# Mutating a nanobody against 8-oxo-dGTP diphosphatase

The target is 8-oxo-dGTP diphosphatase: MQKRDVALIILYDSEKRVLLQFRDAKTNILPLHWAFFGGAIEEGETADQAVRRECFEELDYHLKNPKLVLAQKFKEHGFEGTKYAYIEFCGDKSVLKLQEGQDWGWFKLSEIKGLKMAEHDKGVLKELEGKV

The starting nanobody, numbered sequentially along its chain: QVQLQESGGGLVQAGGSLRLSCAASGSWRIKSSMGWYRQAPGKQRELLASIFNRINGEYADSVKDRFTISRDNAKNTVYLQINSLKPEDTAVYYCNSVIRRKKGEYDLYWGQGTQVTVSS

The two are predicted to dock like this:
């Protein structure tokens, strides 16, 4: 089992919807699943540094005031580690730029049970109730 | 708007089979995902199977060898073949669809459900 800590980017809007990505059919891990934006924390990087770097890389967006709200252990796909979940209010969705071949959606937390997501990701969303 | 209508439920003996159908009407689109879920009394709704466009179905581990999802795009219908049924499969079965209106905007629709009851 390979160790990998992850920083998750959870943007939410004024209707308390959270942003998820849809992984297309060509994705190596969990194709055709809804998932958080985010990525691995690199050597020498804090979770805060990682979430800011990943948000810029994935969404062309500089986080302004991300708040850490959850650190949760996980084990999946040959990896184990900690997921660090950061929330930030996003009032202007037009500033976000998605890479070619990806799509996204904004979902109320109550809608999550009808989405195809990994089970540990659904657990993260359950812990966000009351915090967004 | 999209309407989803499940059918094909009923009472069946353990070891039996049923074929559940989910017919979509309205503005349903071929690029939508379709999923089958079930909810037993006192339990949370669980994902059983899903299919996106013409790509092969994916399944929960608990039903992988017994259930098969398929779709008929000409009829706007998704099927769930449920074989080797056990009493613990007793539940209301729901289909849903996550439909892309445009990039970044998705809607989620549920059917009303169809009851499956498996007797010993």
């Amino acid at each position: 089992m390979q160790k990998r800590d992850v920083a998750l980017i959870i943007l939410y809007d004024s209707e308390k919807r959270v942003l998820l990505q849809f992984r297309d059919a060509k994705t190596n891990i969990l194709p055709l699943h809804w998932a958080f934006f985010g990525g691995a924390i690199e050597e020498g990087e804090t979770a805060d540094q990682a979430v800011r770097r990943e948000c810029f890389e994935e969404l062309d967006y500089h986080l302004k005031n991300p708040k850490l709200v959850l650190a949760q252990k996980f084990k999946e796909h040959g990896f184990e580690g900690t997921k660090y979940a950061y929330i930030e209010f996003c009032g202007d969705k037009s500033v976000l730029k998605l890479q070619e071949g990806q799509d996204w959606g904004w979902f109320k937390l109550s809608e999550i049970k009808g989405l195809k997501m990994a089970e540990h990701d659904k657990g993260v969303l359950k812990e966000l109730e009351g915090k967004v | 708007q999209v309407q989803l209508q499940e059918s094909g439920g009923g009472l069946v003996q353990a070891g039996g089979s049923l074929r559940l159908s989910c017919a979509a009407s309205g503005s349903w689109r071929i690029k939508s995902s379709m999923g089958w879920y079930r909810q037993a009394p006192g339990k949370q709704r669980e994902l059983l199977a899903s299919i996106f466009n013409r790509i092969n179905g994916e399944y929960a581990d608990s039903v992988k060898d017994r259930f098969t999802i398929s779709r008929d795009n000409a009829k706007n219908t998704v099927y769930l073949q449920i074989n080797s049924l056990k009493p613990e499969d007793t539940a209301v079965y729901y289909c849903n669809s996550v439909i892309r209106r445009k990039k970044g905007e998705y809607d989620l629709y549920w059917g009303q459900g169809t009851q499956v009851t498996v007797s010993s």

All structures and binding effects here are computed, not measured.

## 1. Ser33Gln + Glu58Asp

This variant is predicted to bind better and becomes the reference. In the binder's CDR1, Ser33 had no steady contact, while the longer Gln33 just reaches target Leu32 and Trp34. In CDR2, Asp58 keeps the salt bridge that glutamate made with target Lys116, using a shorter, less flexible side chain. Either mutation could account for the gain.

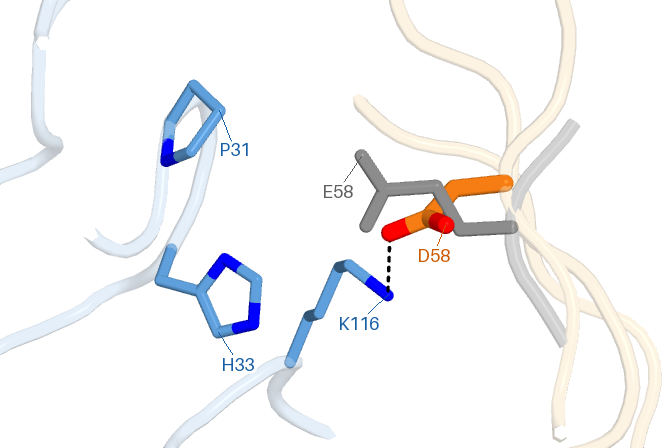
Glu58Asp beside target Pro31, His33 and Lys116, with the old side chain gray, the new one orange and target residues blue. Dashes in these pictures mark polar contacts in a single prediction; the text counts only contacts that most of the models share.

## 2. Ser50Asp + Arg100Pro + Tyr106Lys + Leu108Phe

Computed binding goes down sharply, and the model cannot place the nanobody reliably. In the reference, Ser50 hydrogen-bonds to target Lys116, Arg100 pairs with target Asp103, and Leu108 rests on target Gly114. Binder Tyr106 covers the target's Trp34, Gly105 and Phe107 and hydrogen-bonds to its Asp103. Lysine seems a poor substitute for that ring, though the blame cannot be divided.

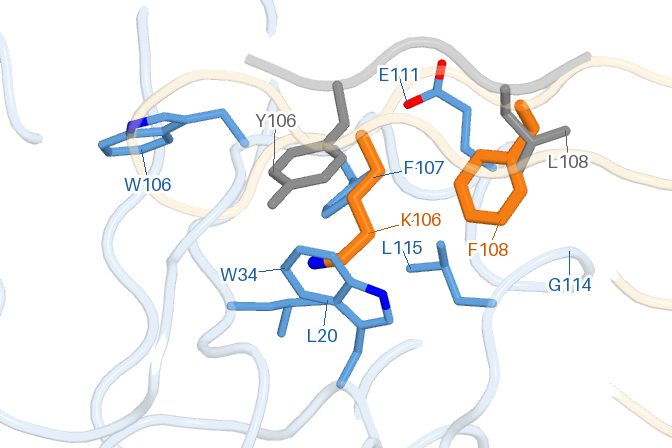
Tyr106Lys and Leu108Phe, overlaid on the reference pose, near target Trp34, Phe107 and Gly114.

## 3. Glu105Asp + Leu108Val

The pair is predicted to destabilize the complex. Binder position 105, in CDR3, has no lasting contact with either acid. Leu108 sat against target Gly114, whereas the shorter valine only grazes the target's Glu111, Gly114 and Leu115. Looser packing may be the cost in this background.

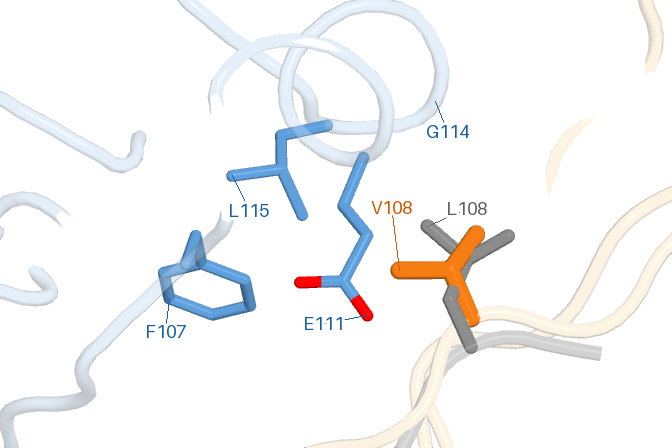
Leu108Val with target Phe107, Glu111, Gly114 and Leu115.

## 4. Ser50Trp + Leu108Met

Computed binding goes up, making this the new reference. Binder Trp50 gives up serine's hydrogen bond to target Lys116, but lies against that lysine and the target's Phe22 and Leu32, greasy partners that suit an indole ring. Flexible Met108 extends leucine's contact with target Gly114 to Glu111 and Leu115. Both mutations plausibly bury more surface.

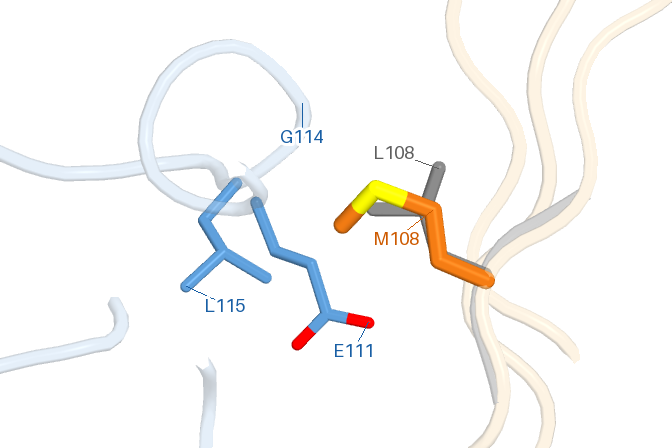
Leu108Met alongside target Glu111, Gly114 and Leu115.

## 5. Phe52Tyr + Asn53Lys + Asn56Asp + Met108Val

By the model, this variant is more likely to bind, and it takes over as the reference. In CDR2, Tyr52 keeps phenylalanine's contacts with target Phe22 and Leu32, while positions 53 and 56 stay clear of the target. Val108 leaves target Gly114 and Leu115 to sit against Phe107 and Glu111, more snugly than in variant 3.

The backbone of binder Gly104 also trades a hydrogen bond with target Asp103 for one with the backbone of target Trp106. The contacts single out no one cause.

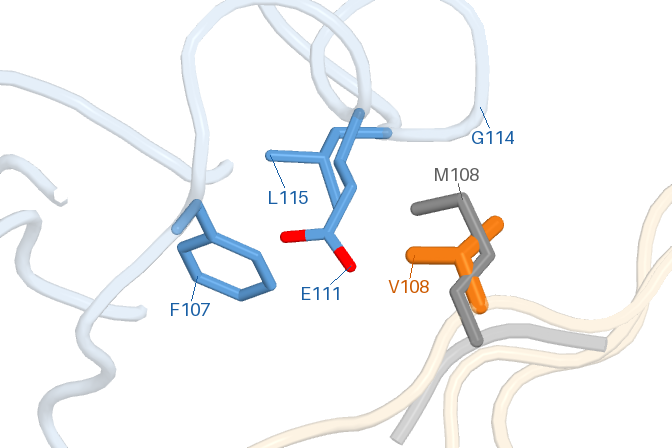
Met108Val among target Phe107, Glu111, Gly114 and Leu115.

## 6. Lys31Ile + Glu105Asp

Predicted binding is essentially unchanged, so the reference stays. Neither position holds a steady contact before or after, which may explain the tolerance. Elsewhere, binder Tyr52 gains a hydrogen bond to target Gln102, and binder Asp58 loses some packing with target Lys116.

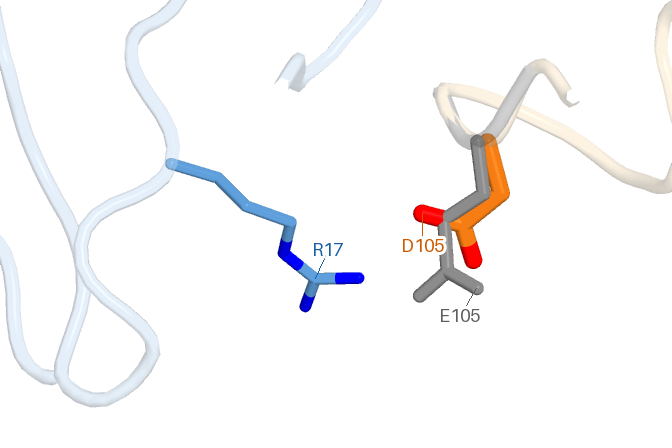
Glu105Asp shown with target Arg17.

## 7. Gln33Met + Tyr52Asn + Asp58Gly + Val98Asp

This combination is computed to be strongly unfavorable, with no dependable binding mode. The reference's Gln33 touches target Phe22 and hydrogen-bonds to Trp34, a bond methionine is ill equipped to make. The variant also removes the Tyr52 ring and the Asp58 salt bridge, and puts a charge where Val98 met hydrophobic target Leu115. Any of these could hurt.

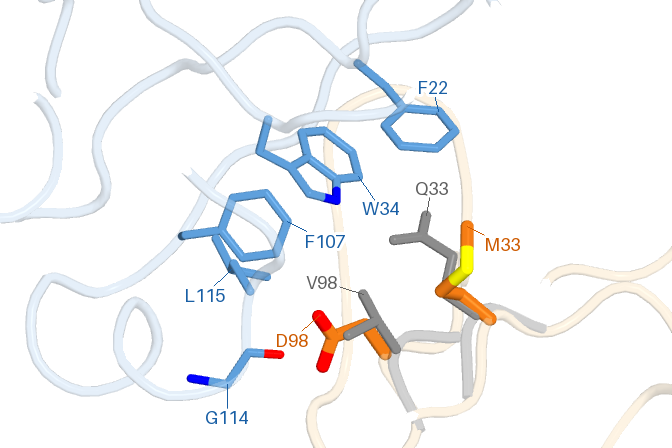
Gln33Met and Val98Asp, superimposed on the reference pose, near target Phe22, Trp34 and Leu115.

## 8. Tyr52Val + Glu105Asp

The variant is predicted to bind worse. Binder Tyr52 lay across target Phe22 and Leu32, but valine only brushes Phe22. Binder Asp105 makes a glancing contact with target Arg17. Since Glu105Asp was tolerated in variant 6, the missing ring is the likelier cause.

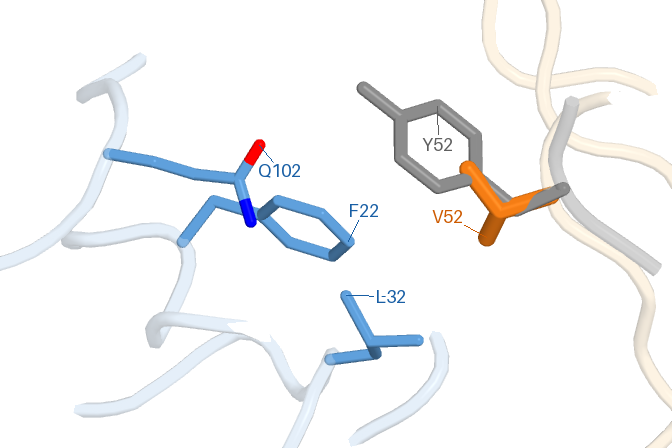
Tyr52Val facing target Phe22, Leu32 and Gln102.

## 9. Asp58Val + Asn96Ser + Gly104Thr + Tyr106His

The model finds this variant far less likely to bind and settles on no trustworthy pose. Valine cannot keep Asp58's salt bridge, and serine may be too short for Asn96's hydrogen bond to the backbone of target Gly114. Threonine restricts the binder's backbone where it pairs with target Trp106, and histidine offers target Trp34 and Phe107 a smaller ring. These possible costs cannot be separated.

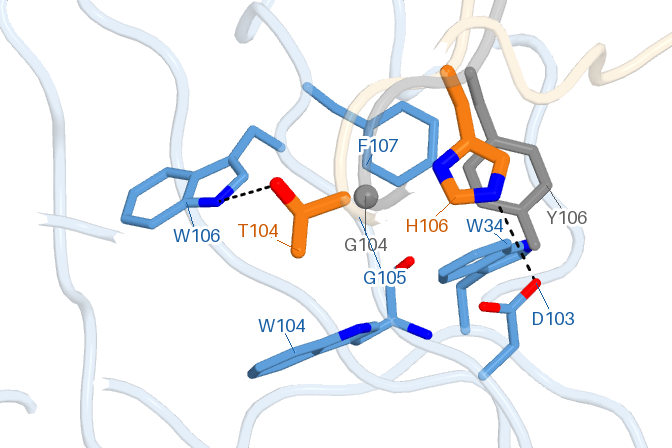
Tyr106His and Gly104Thr by target Trp34 and the stretch from Asp103 to Phe107.

## 10. Trp50Ser + Gly104Arg

Computed binding goes down. Binder Ser50 recovers its hydrogen bond to target Lys116 but abandons Phe22 and Leu32, and neighboring Tyr52 loses target Leu32 too. Binder Arg104 keeps the backbone pairing with target Trp106, leans on target Trp104 and hydrogen-bonds to its backbone. Those additions apparently fail to offset the lost indole.

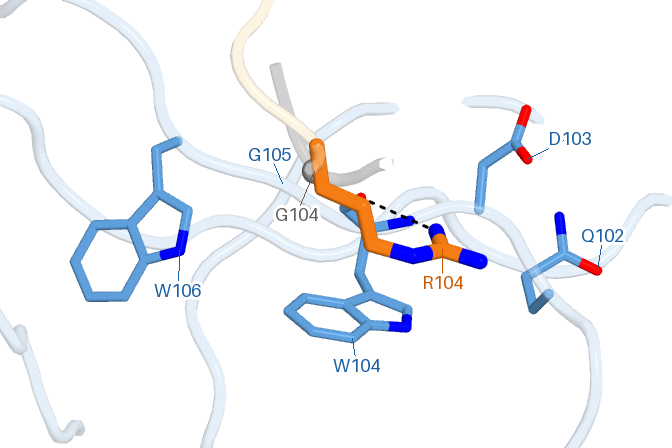
Gly104Arg along target Gln102 to Trp106.

## 11. Asp58Leu + Val108Ala

These mutations are predicted to destabilize the complex severely, leaving its geometry uncertain. Leucine resembles aspartate in shape but offers no charge to target Lys116. Alanine trims the side chain that met target Phe107 and Glu111. Either loss could matter.

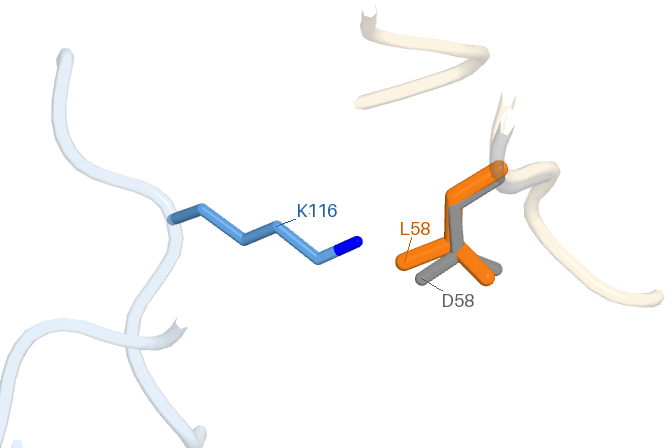
Asp58Leu, placed on the reference pose, next to target Lys116.

## 12. Trp50Ser + Tyr52Thr + Gly57Thr + Lys103Gly

Much worse binding is predicted. With both CDR2 rings gone, Ser50 hardly reaches target Lys116 and Thr52 keeps only Phe22. Binder Thr57 skims target Leu32 and Asp56 moves against it, but Ile55 lets go.

In CDR3, position 103 shifts a faint contact from target Trp104 to Trp106, and binder Tyr106 loses its hold on target Asp103. Small side chains seem unable to replace the aromatic pair.

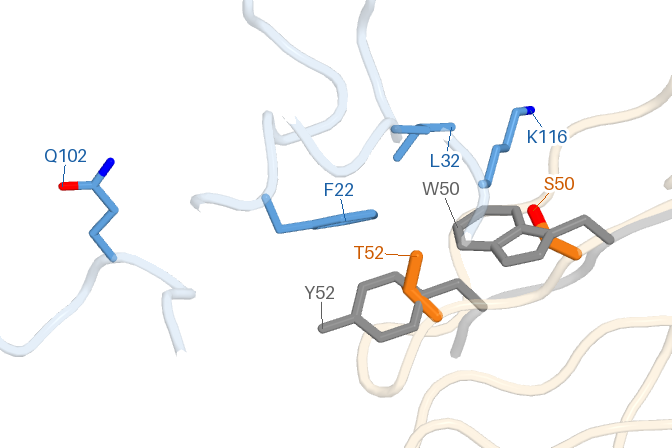
Tyr52Thr and Trp50Ser with target Phe22, Leu32, Gln102 and Lys116.

## 13. Trp50Tyr + Asp58Glu

Computed binding falls steeply, although both mutations are conservative. Binder Tyr50 still meets target Lys116 but misses Phe22 and Leu32. Binder Glu58 loses the salt bridge and scarcely contacts that lysine. Glutamate made this bridge in the starting design, so its fit probably depends on its neighbors.

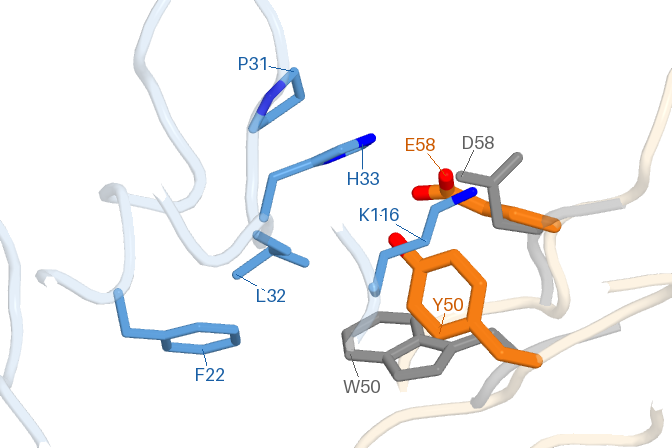
Trp50Tyr and Asp58Glu around target Phe22, Leu32 and Lys116.

## 14. Trp50Tyr + Tyr52Trp + Ile55Lys + Gly104Gln

This set is computed to be highly unfavorable. Binder Tyr50 again loses target Phe22 and Leu32. Trp52 keeps both and adds target Gln102, while Lys55 touches target Leu32 as isoleucine did. Binder Gln104 retains the backbone pairing, contacts target Trp104 and Trp106, and adds a hydrogen bond to the latter. These gains do not explain the drop, and the shared Trp50Tyr is a suspect.

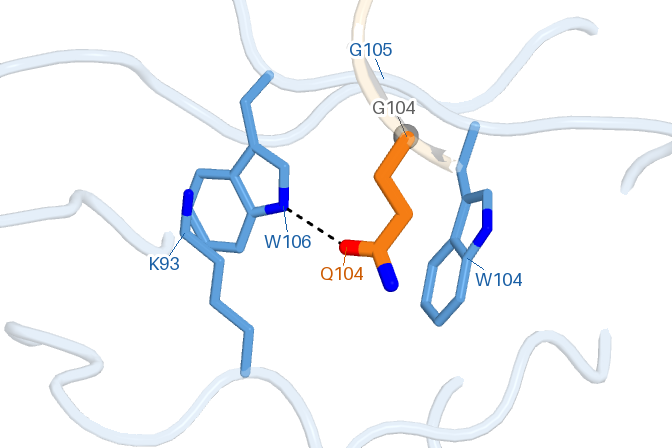
Gly104Gln near target Trp104, Gly105 and Trp106.

## 15. Asn96Gln + Arg100His

The nanobody is much less likely to bind, by the model, which yields no reliable complex. In the reference, Arg100 only brushes target Asp103, whereas Asn96 hydrogen-bonds to the backbone of target Gly114. Glutamine's extra methylene may misplace the amide, though histidine could also contribute.

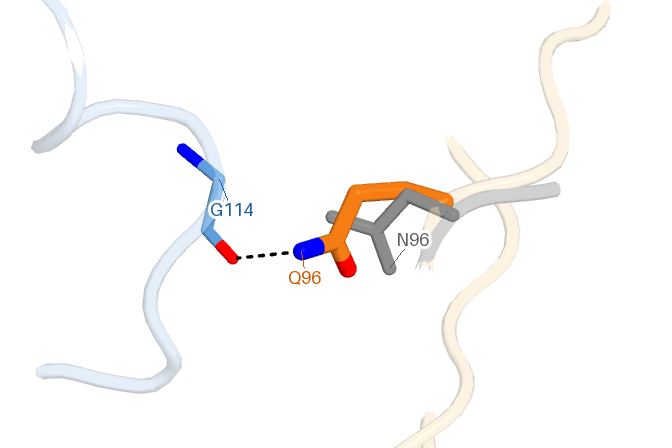
Asn96Gln beside target Gly114.

## 16. Ser32Thr + Trp50Ser + Lys103Gly + Tyr106Trp

This variant is predicted to bind far worse. Binder position 32 stays out of contact, position 103 remains marginal, and Ser50 again keeps only a hydrogen bond to target Lys116. The binder's new Trp106 covers the same surface as tyrosine but swaps the hydrogen bond with target Asp103 for one to the backbone of target Trp104.

Binder Arg101 and Glu105 also approach like charges, target Arg17 and Glu15 respectively. Repulsion may compound the lost packing.

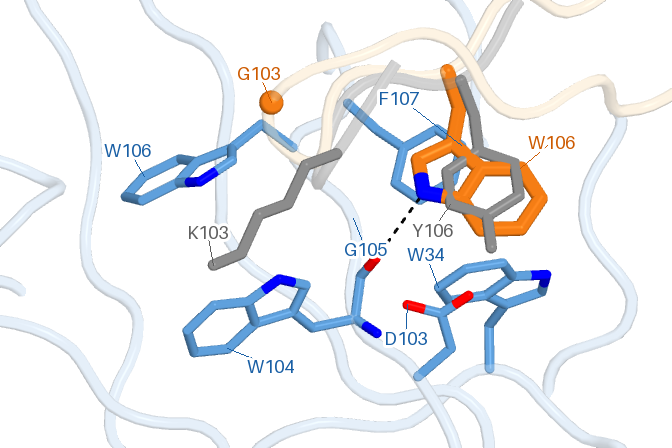
Tyr106Trp and Lys103Gly with target Trp34, Asp103, Trp104 and Phe107.

## 17. Trp50Gln + Asn96Gln

A large destabilization of the complex is predicted, and no convincing pose emerges. Polar Gln50 replaces the ring that spanned target Phe22, Leu32 and Lys116, while Gln96 lengthens the side chain that bonded to target Gly114. Both positions have figured in earlier losses, so either may be responsible.

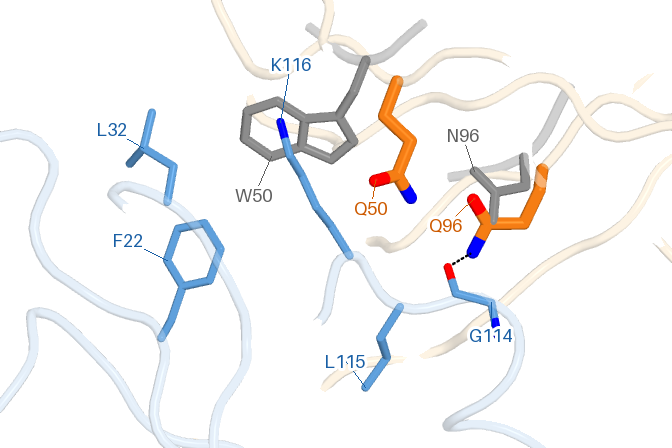
Trp50Gln and Asn96Gln near target Phe22, Leu32, Gly114 and Lys116.

## 18. Trp50Arg + Asp58Thr + Val98Ile + Gly104Asp

Computed binding drops heavily, and the nanobody's placement is unresolved. Arg50 would bring a positive charge toward target Lys116 just as Thr58 removes the negative one, a likely mismatch. Ile98 adds bulk by target Leu115, and binder Asp104 adds charge where glycine paired with target Trp106. Their separate effects are unknown.

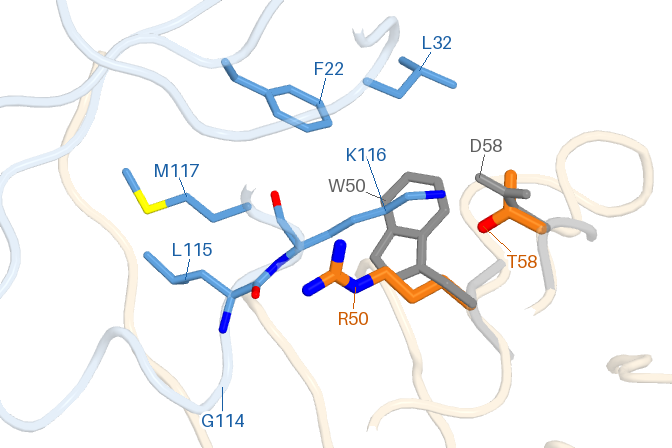
Trp50Arg and Asp58Thr, laid over the reference pose, with target Phe22, Leu32 and Lys116.

## What the predictions favor

Variant 5 is the best overall, carrying the mutations retained from variants 1, 4 and 5. It is predicted to bind far better than the start, with a moderately confident interface.

Its sequence is: QVQLQESGGGLVQAGGSLRLSCAASGSWRIKSQMGWYRQAPGKQRELLAWIYKRIDGDYADSVKDRFTISRDNAKNTVYLQINSLKPEDTAVYYCNSVIRRKKGEYDVYWGQGTQVTVSS

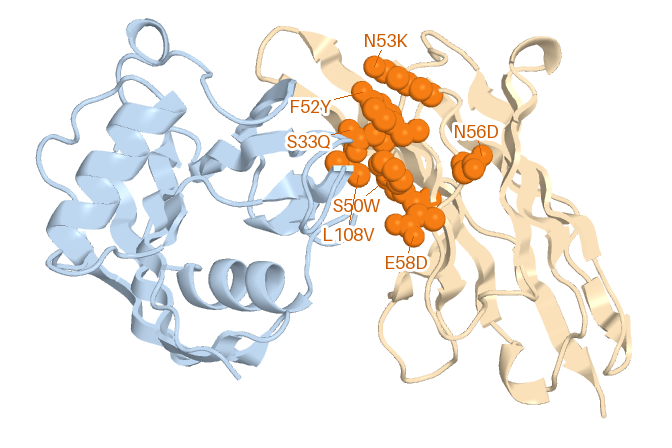
The final complex, with the target pale blue, the binder pale orange and side chains that differ from the start as orange spheres.

The predictions favor broad rings over the target's Phe22 and Leu32: tryptophan at binder position 50 and tyrosine or phenylalanine at 52, supported by Ile55. Binder Gln33 adds a hydrogen bond to target Trp34. Target Lys116 is best served by Asp58, with binder Leu47 and Trp50 alongside.

At target Gly114, the favored designs offer backbone hydrogen bonds from binder Tyr37 and Asn96. Hydrophobic binder side chains fill in nearby: Val98 against target Leu115, Trp110 against Lys113 and Gly114, and Val108 against Phe107 and Glu111, although valine's fit depends on its background. Binder Tyr106 supplies both a ring for target Trp34 and Phe107 and a hydroxyl for Asp103, while binder Gly104 pairs with the backbone of target Trp106.

The predictions argue against shrinking the rings at binder positions 50 and 52, removing the acid at 58, or replacing Asn96 or Tyr106. Extra contacts from position 104 do not rescue variants lacking Trp50. Because every variant combines mutations, these preferences are inferences from recurring patterns.